Mutating a nanobody against a Bacteroidaceae XRE family transcriptional regulator

The target, an XRE family transcriptional regulator from Bacteroidaceae (possibly one domain of it): MIHIGQLIESELHRQERSVSWFAQKLCCERTNVYSIFKRKSIDTALLIRICQILHYDFFAVYSLKLEIKDQVATNPVQ

The starting nanobody, numbered sequentially like the target: DVQLQASGGGSVQAGGSLRLSCVASQNVDSFAVMGWYRQVPGSQRERVALIFPIGTDYAGSVEGRFTISRDNAKNSIYLQMNNLKPEDSAVYYCRAHRMSSYWGQGTQVTVSS

Computed backbone of the complex, before any changes:
Amino acid sequence: MIHIGQLIESELHRQERSVSWFAQKLCCERTNVYSIFKRKSIDTALLIRICQILHYDFFAVYSLKLEIKDQVATNPVQ
Amino acid sequence: DVQLQASGGGSVQAGGSLRLSCVASQNVDSFAVMGWYRQVPGSQRERVALIFPIGTDYAGSVEGRFTISRDNAKNSIYLQMNNLKPEDSAVYYCRAHRMSSYWGQGTQVTVSS
């Protein structure tokens, strides 16, 4: 099961960004950020903003699981 | 720019094992998803295994036989392939996705009966 809040928290820490920094970028309180980390689901409008702030496609964990063997493969770009 | 180098392919008899490696030019823990895909000539590339920061996912045809893993210290992901079958023969590609996808060059796996 995907826990989106844990993924967001893990990436924030990997980028070495503080909760205070993230709250400022989200225009919310630190308590709201801690609440986000506990969520297993999040509305897509908020998730898009988080992706843009962290420059990280959190939607990919869902979308790449939906790929099946009939999907058109792309050639490597190099 | 992200570069991925896949290696470890080869020829084995059915029932054998191989371990594929994919080395990234950036920290592998920085990607939202990494994984292995395979393609036979004339067919679409198919998903084999994915690894996320938390969890993994496998195609049904390889579940229980293949294991994907990540080694952050070596900037690598691996695919341990056990009990190989002729239908596993393909070119295997690694993929890394953060905001866009990056693909490695393929490594050939050939399983003879």

All structures and outcomes here came from computational prediction, not from lab measurements.

The first mutant was R95D/H97R, in CDR3. R95 lay against target L64 and formed a salt bridge with target E67, while H97 hydrogen-bonded to target D57 and touched target A60. With these mutations, predicted binding appeared greatly diminished, and no reliable complex emerged. An aspartate facing target E67 probably turned attraction into repulsion, though the lost histidine could also have been responsible.

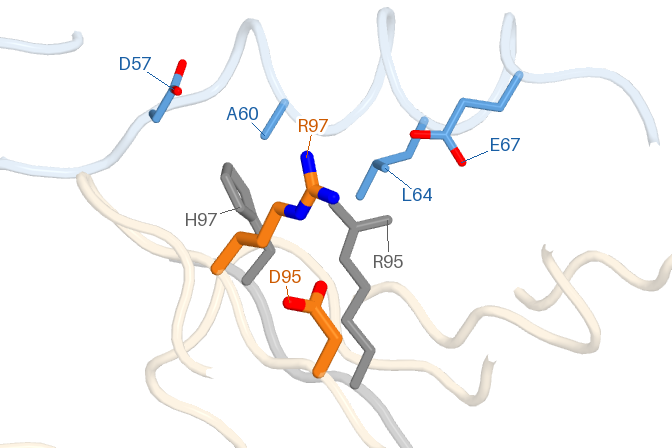
R95D/H97R near target D57, A60, L64 and E67, with old side chains gray, new ones orange and target residues blue. Here and below, any dashes link polar atoms that lie close in one sampled model; only those that persist from model to model count as bonds in the text.

D29W/R95K/H97V changed the same pair plus D29 in CDR1, which grazed target R14. Binding was expected to decrease relative to the parent sequence, still the starting design. The binder's placement was uncertain. Keeping a positive charge at 95 was not enough here, perhaps because valine cannot reproduce the histidine's hydrogen bond.

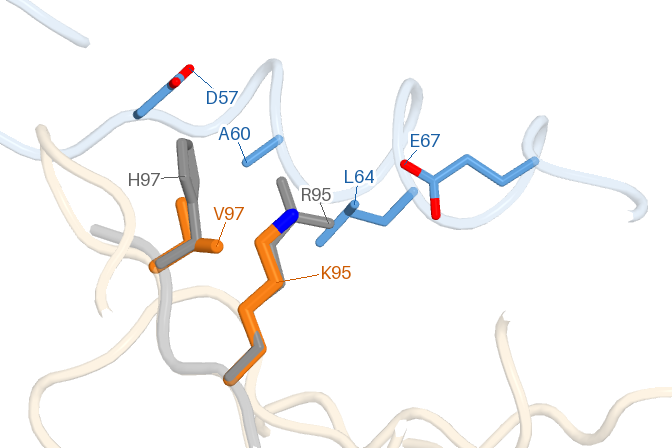
R95K/H97V beside target D57, A60, L64 and E67.

L50H/R95L/H97R again replaced that pair, along with L50 in CDR2, which rested on target L64. The combination was predicted to reduce affinity and gave no dependable structure. Losing the salt bridge, the histidine or the leucine's hydrophobic contact could each have contributed.

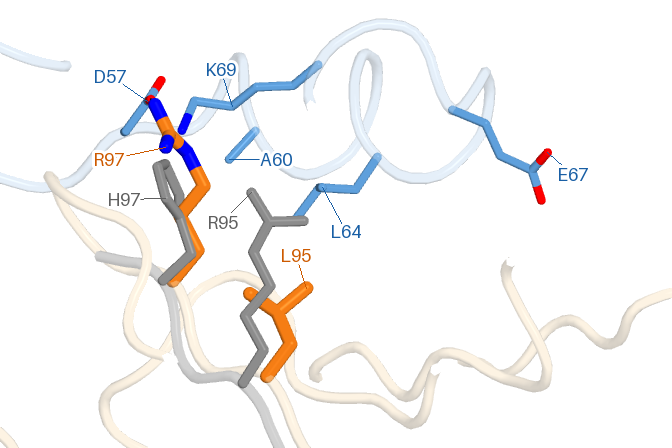
R95L/H97R with target D57, A60, L64, E67 and K69.

F52L/D57G altered CDR2, where F52 lay on target V61 and K65, and the binder's own D57 also touched target K65. In the prediction, this favored complex formation, and the mutant became the parent sequence. The binder shifted, with L52 settling on target V61 and L64 and G57 brushing target I68. Framework Y37 and Q44 lost hydrogen bonds to target E67 and D70, and R95 left target L64. A smaller side chain and a more flexible loop may have allowed a better overall fit despite those losses.

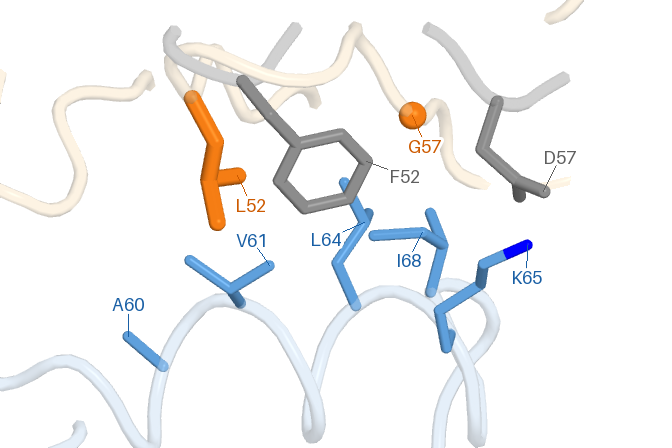
F52L/D57G near target A60, V61, L64, K65 and I68.

V33T/Y58F replaced V33 in CDR1, now just reaching target A60, and Y58 in CDR2, which had no consistent contact. Predicted binding appeared essentially unaffected. In a shifted pose, T33 kept the faint contact and F58 met target Q71. Both swaps roughly preserve shape, which may explain the tolerance.

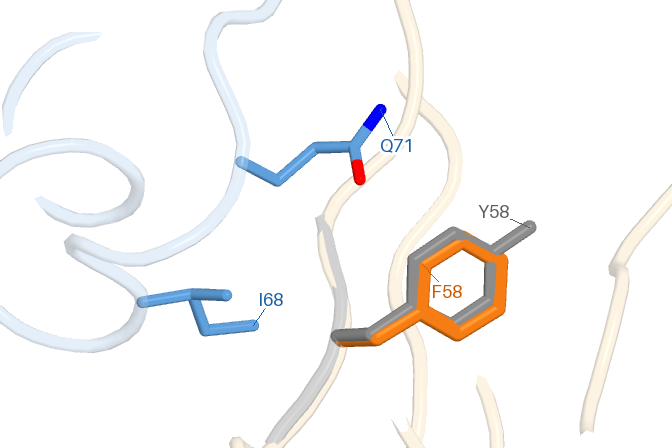
Y58F near target I68 and Q71, with the old binder overlaid on the new pose.

L50K/H97N changed L50, by now without a stable contact, and H97, still hydrogen-bonded to target D57. Binding was expected to fall sharply, and the complex could not be placed reliably. Every replacement of H97 had fared poorly, suggesting that its ring and hydrogen bond mattered, although it was never mutated alone. Lysine near hydrophobic target L64 may have hurt too.

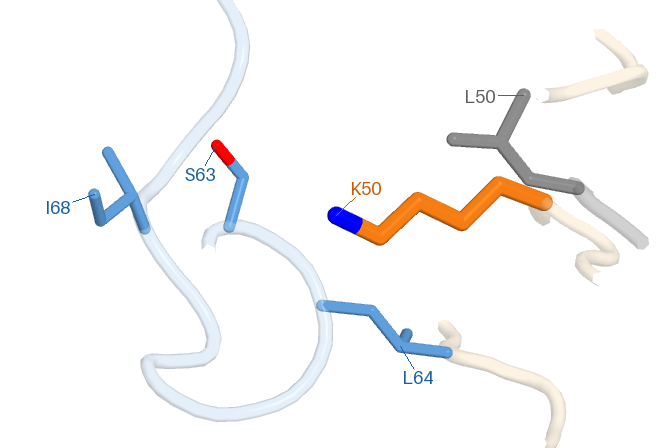
L50K beside target S63, L64 and I68.

D29Q/Y58W/R98K combined the two peripheral sites with R98 in CDR3, which leaned on target H55 and Y56 and made a backbone hydrogen bond with target D57. This was computed to lower affinity. The binder moved: Q29 skimmed target E11, R14 and Y56, and W58 reached target I2 and K65. K98 kept the backbone bond and target Y56, but lost target H55 and sat near positively charged target R14. That repulsion, and L52 leaving target L64, may have outweighed new hydrogen bonds from the CDR1 backbone to target Y56.

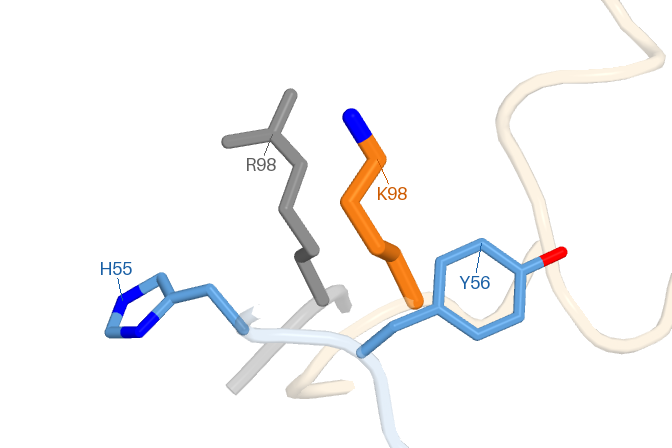
R98K next to target H55 and Y56.

F31T/Y58A removed two aromatic rings, F31 in CDR1, which only brushed target Y56, and the noncontacting Y58. The prediction strongly disfavored complex formation and gave no trustworthy pose. Such sparse contacts do not explain the result, but either ring might have supported the binder's own structure.

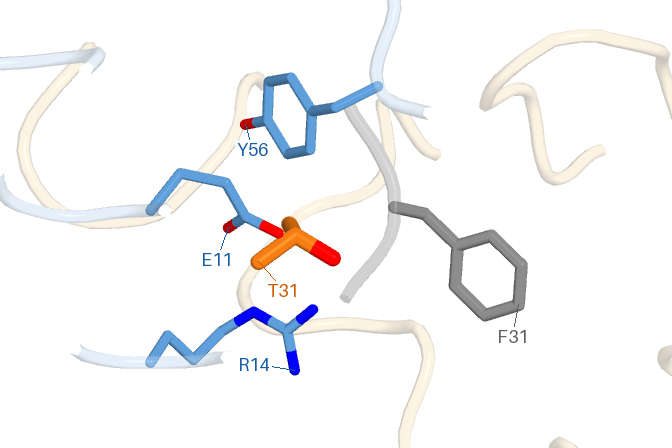
F31T near target E11, R14 and Y56, with the mutant overlaid on the earlier pose.

P53G/Y58K paired another change at 58 with one at P53 in CDR2, which lightly touched target Y56. Modelled binding appeared unchanged. After a shift in pose, G53 had no lasting contact and K58 grazed target L64. An aromatic at 58 thus seemed dispensable, at least in this combination.

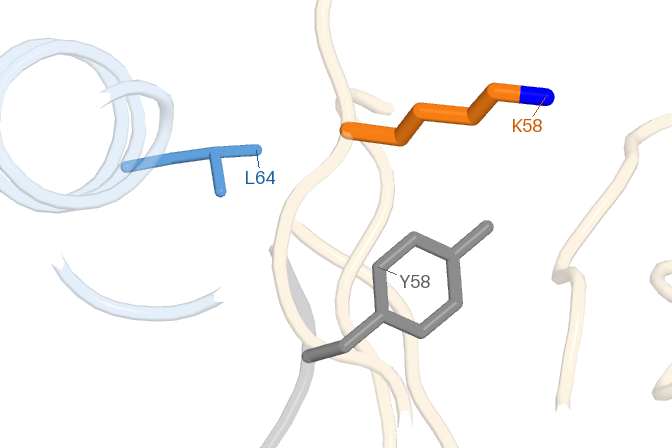
Y58K near target L64, with the old binder overlaid on the new pose.

D29T/F31Y/L52F changed the residues skimming target R14 and Y56, and restored phenylalanine where L52 sat on target V61 and L64. Binding was expected to drop steeply, with no convincing complex. Phenylalanine at 52 had been compatible with the starting pose, so suspicion fell partly on the hydroxyl added at 31.

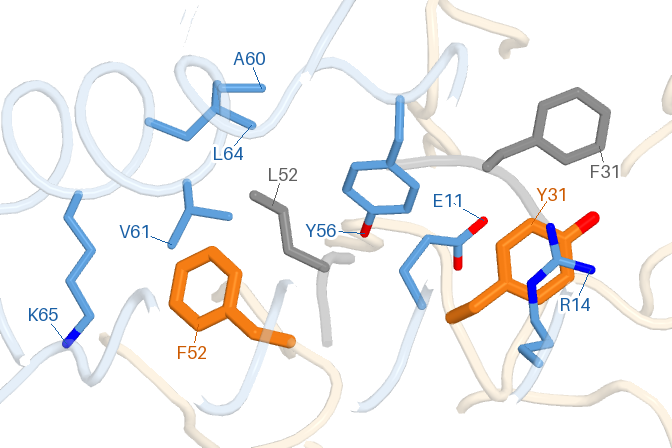
F31Y/L52F with target E11, R14, Y56, A60, V61, L64 and K65.

F31H/G55S replaced F31, at the edge of target Y56, and G55 in CDR2, which had no regular contact. This was predicted to be a large loss of affinity, and the pose was unresolved. Histidine is smaller and more polar than phenylalanine, so it may have filled that space poorly, though serine could also have strained CDR2.

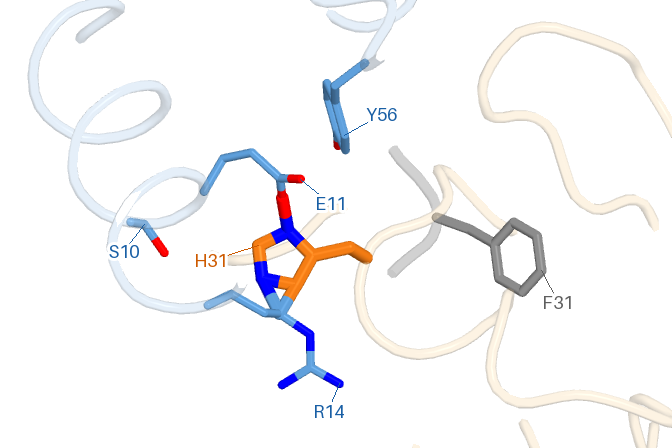
F31H beside target S10, E11, R14 and Y56.

F31G/S101V removed that same lightly touching side chain and changed S101, a CDR3 residue without a consistent contact. Complex formation seemed heavily disfavored in the prediction, again without a reliable pose. Threonine, tyrosine, histidine and glycine at 31 had all accompanied large losses. None was isolated, but the pattern suggested that F31 held CDR1 in shape.

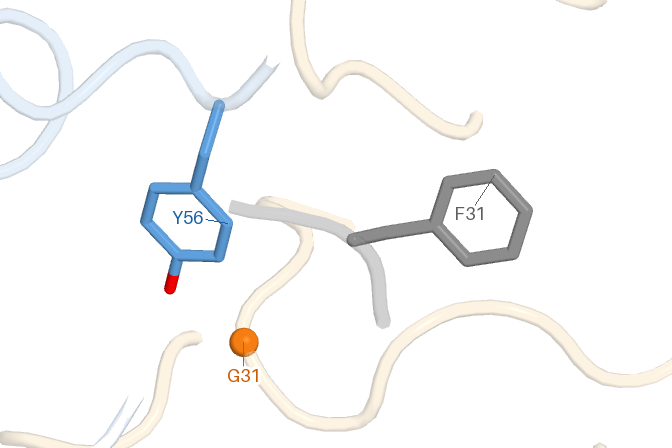
F31G near target Y56, with the mutant overlaid on the earlier pose.

A32G/I54L changed A32 in CDR1, which rested on target Y56, and I54 in CDR2, which contacted target I2, V61 and K65. Predicted binding appeared much weaker, and no dependable arrangement was found. Glycine removes the methyl that met the tyrosine, and leucine branches differently from isoleucine, so either could have spoiled a close fit.

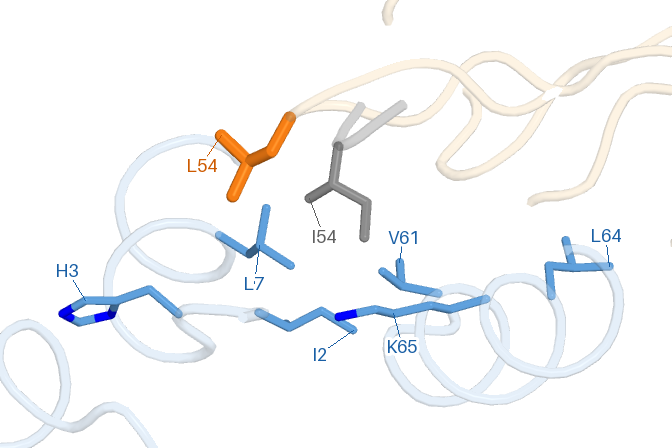
I54L among target I2, H3, L7, V61, L64 and K65.

L52Q/G57D put a polar residue where L52 met target V61 and L64, and restored aspartate where G57 brushed target I68. Binding was expected to stay about level with the parent sequence. The binder shifted, Q52 touched target V61 and hydrogen-bonded to its backbone, and binder D57 made no stable contact. Y37 regained its bond to target E67, and Q44 and E46 met target D70 and K69. These gains plausibly offset the lost leucine contact.

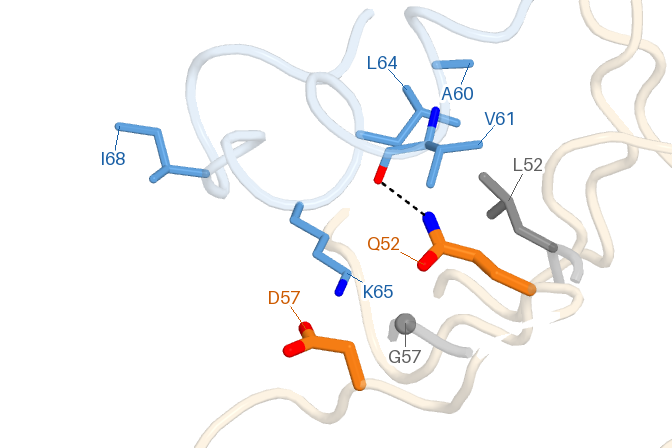
L52Q/G57D near target A60, V61, L64, K65 and I68.

D29Y/G55Y placed tyrosines at D29, which grazed target R14, and the noncontacting G55. The pair was computed to be about neutral for affinity. Y29 skimmed target R14 and Q78, while Y55 lay against target V61, K65 and I68 and hydrogen-bonded to the backbone of the first two. Why the added contacts brought no benefit was unclear.

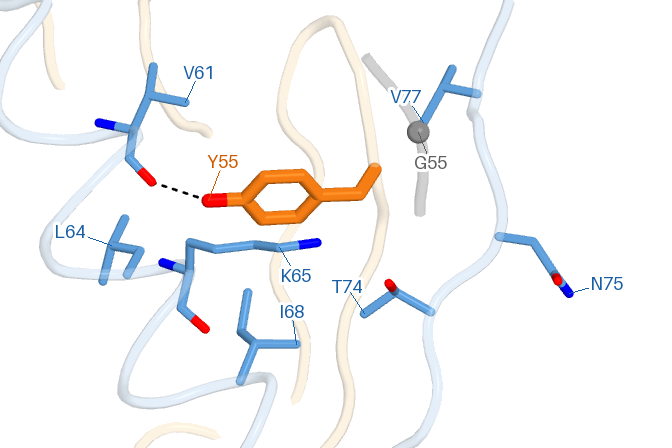
G55Y with target V61, L64, K65, I68, T74, N75 and V77.

S30R/Y58Q changed S30 in CDR1, lightly touching target R14 and Y56, and again Y58. The prediction weighed heavily against complex formation. In a shifted pose, R30 pressed against target R14, Q58 grazed target K65, and L52 left target L64. Repulsion between the arginines was a likely cause, apparently not offset by new contacts from V33, Y37 and E46 to target V61, E67 and K69.

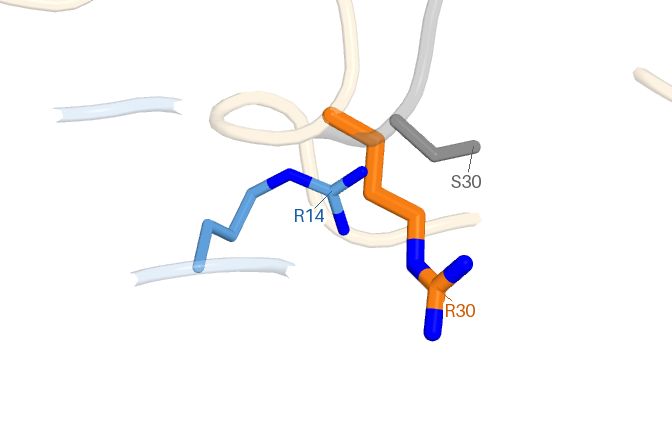
S30R beside target R14.

A32V/G57P enlarged A32, on target Y56, and replaced G57, at the fringe of target I68. Predicted binding appeared greatly enhanced, making this the new parent sequence. The binder repositioned, with V32 against both target Y56 and D57 and P53 on target V61, while P57 had no consistent contact. Valine may have filled space that alanine and glycine could not, and proline may have stiffened CDR2, but their contributions could not be separated.

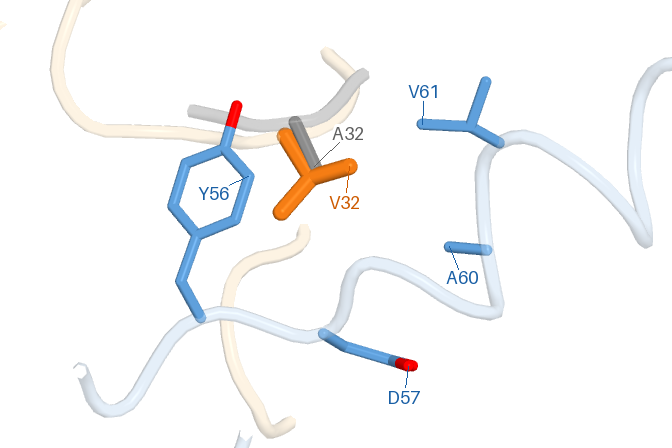
A32V near target Y56, D57, A60 and V61.

L50Y/L52V/P53M reworked CDR2, where L50 and L52 now both lay on target L64 and P53 on target V61. Binding was expected to increase, and these mutations were kept. The pose moved again: Y50 spanned target L64 and I68, V52 only grazed target L64, and M53 had no stable contact. Framework R47 took up target L64 as V33 left it, and I54 traded target I2 and V61 for E11 and Y56. Tyrosine's broad ring may have suited this hydrophobic helix face better than leucine, histidine or lysine, though it was not tested alone.

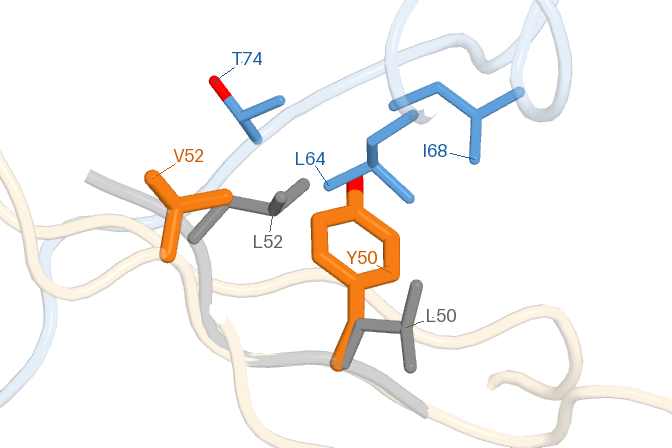
L50Y/L52V near target L64, I68 and T74, with the old binder overlaid on the new pose.

That mutant was the best overall, carrying A32V/L50Y/F52V/P53M/D57P relative to the start, with a confidently modelled interface and much stronger predicted binding: DVQLQASGGGSVQAGGSLRLSCVASQNVDSFVVMGWYRQVPGSQRERVAYIVMIGTPYAGSVEGRFTISRDNAKNSIYLQMNNLKPEDSAVYYCRAHRMSSYWGQGTQVTVSS

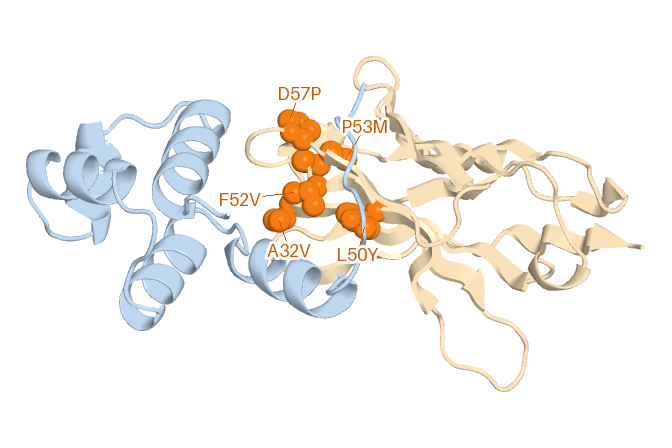
The final complex, with the target pale blue, the binder pale orange and side chains that differ from the start as orange spheres.

The predictions favored a binder anchored around target Y56 and D57. That meant a compact hydrophobic residue at 32, histidine at 97 to hydrogen-bond with target D57, R98 pairing with that residue's backbone, and M99 covering target C51 and H55 to D57. Phenylalanine was favored at 31, although its bond to target Y56 came from the backbone.

Elsewhere, the predictions favored hydrophobic cover: Y50 over target L64 and I68, and I54 against target L7, E11 and Y56. Target E67 paired with an arginine, initially R95 and finally R47. The target's tail added support, with binder I51, P57 and R70 on target V77, Y58 on target T74, and A59 making a backbone bond with target N75.

The changes to avoid, as predicted, were replacing F31 or H97, shrinking position 32 to glycine, and bringing positive charge near target R14. Since mutations always came in groups and the pose often moved, these remain inferences about individual residues.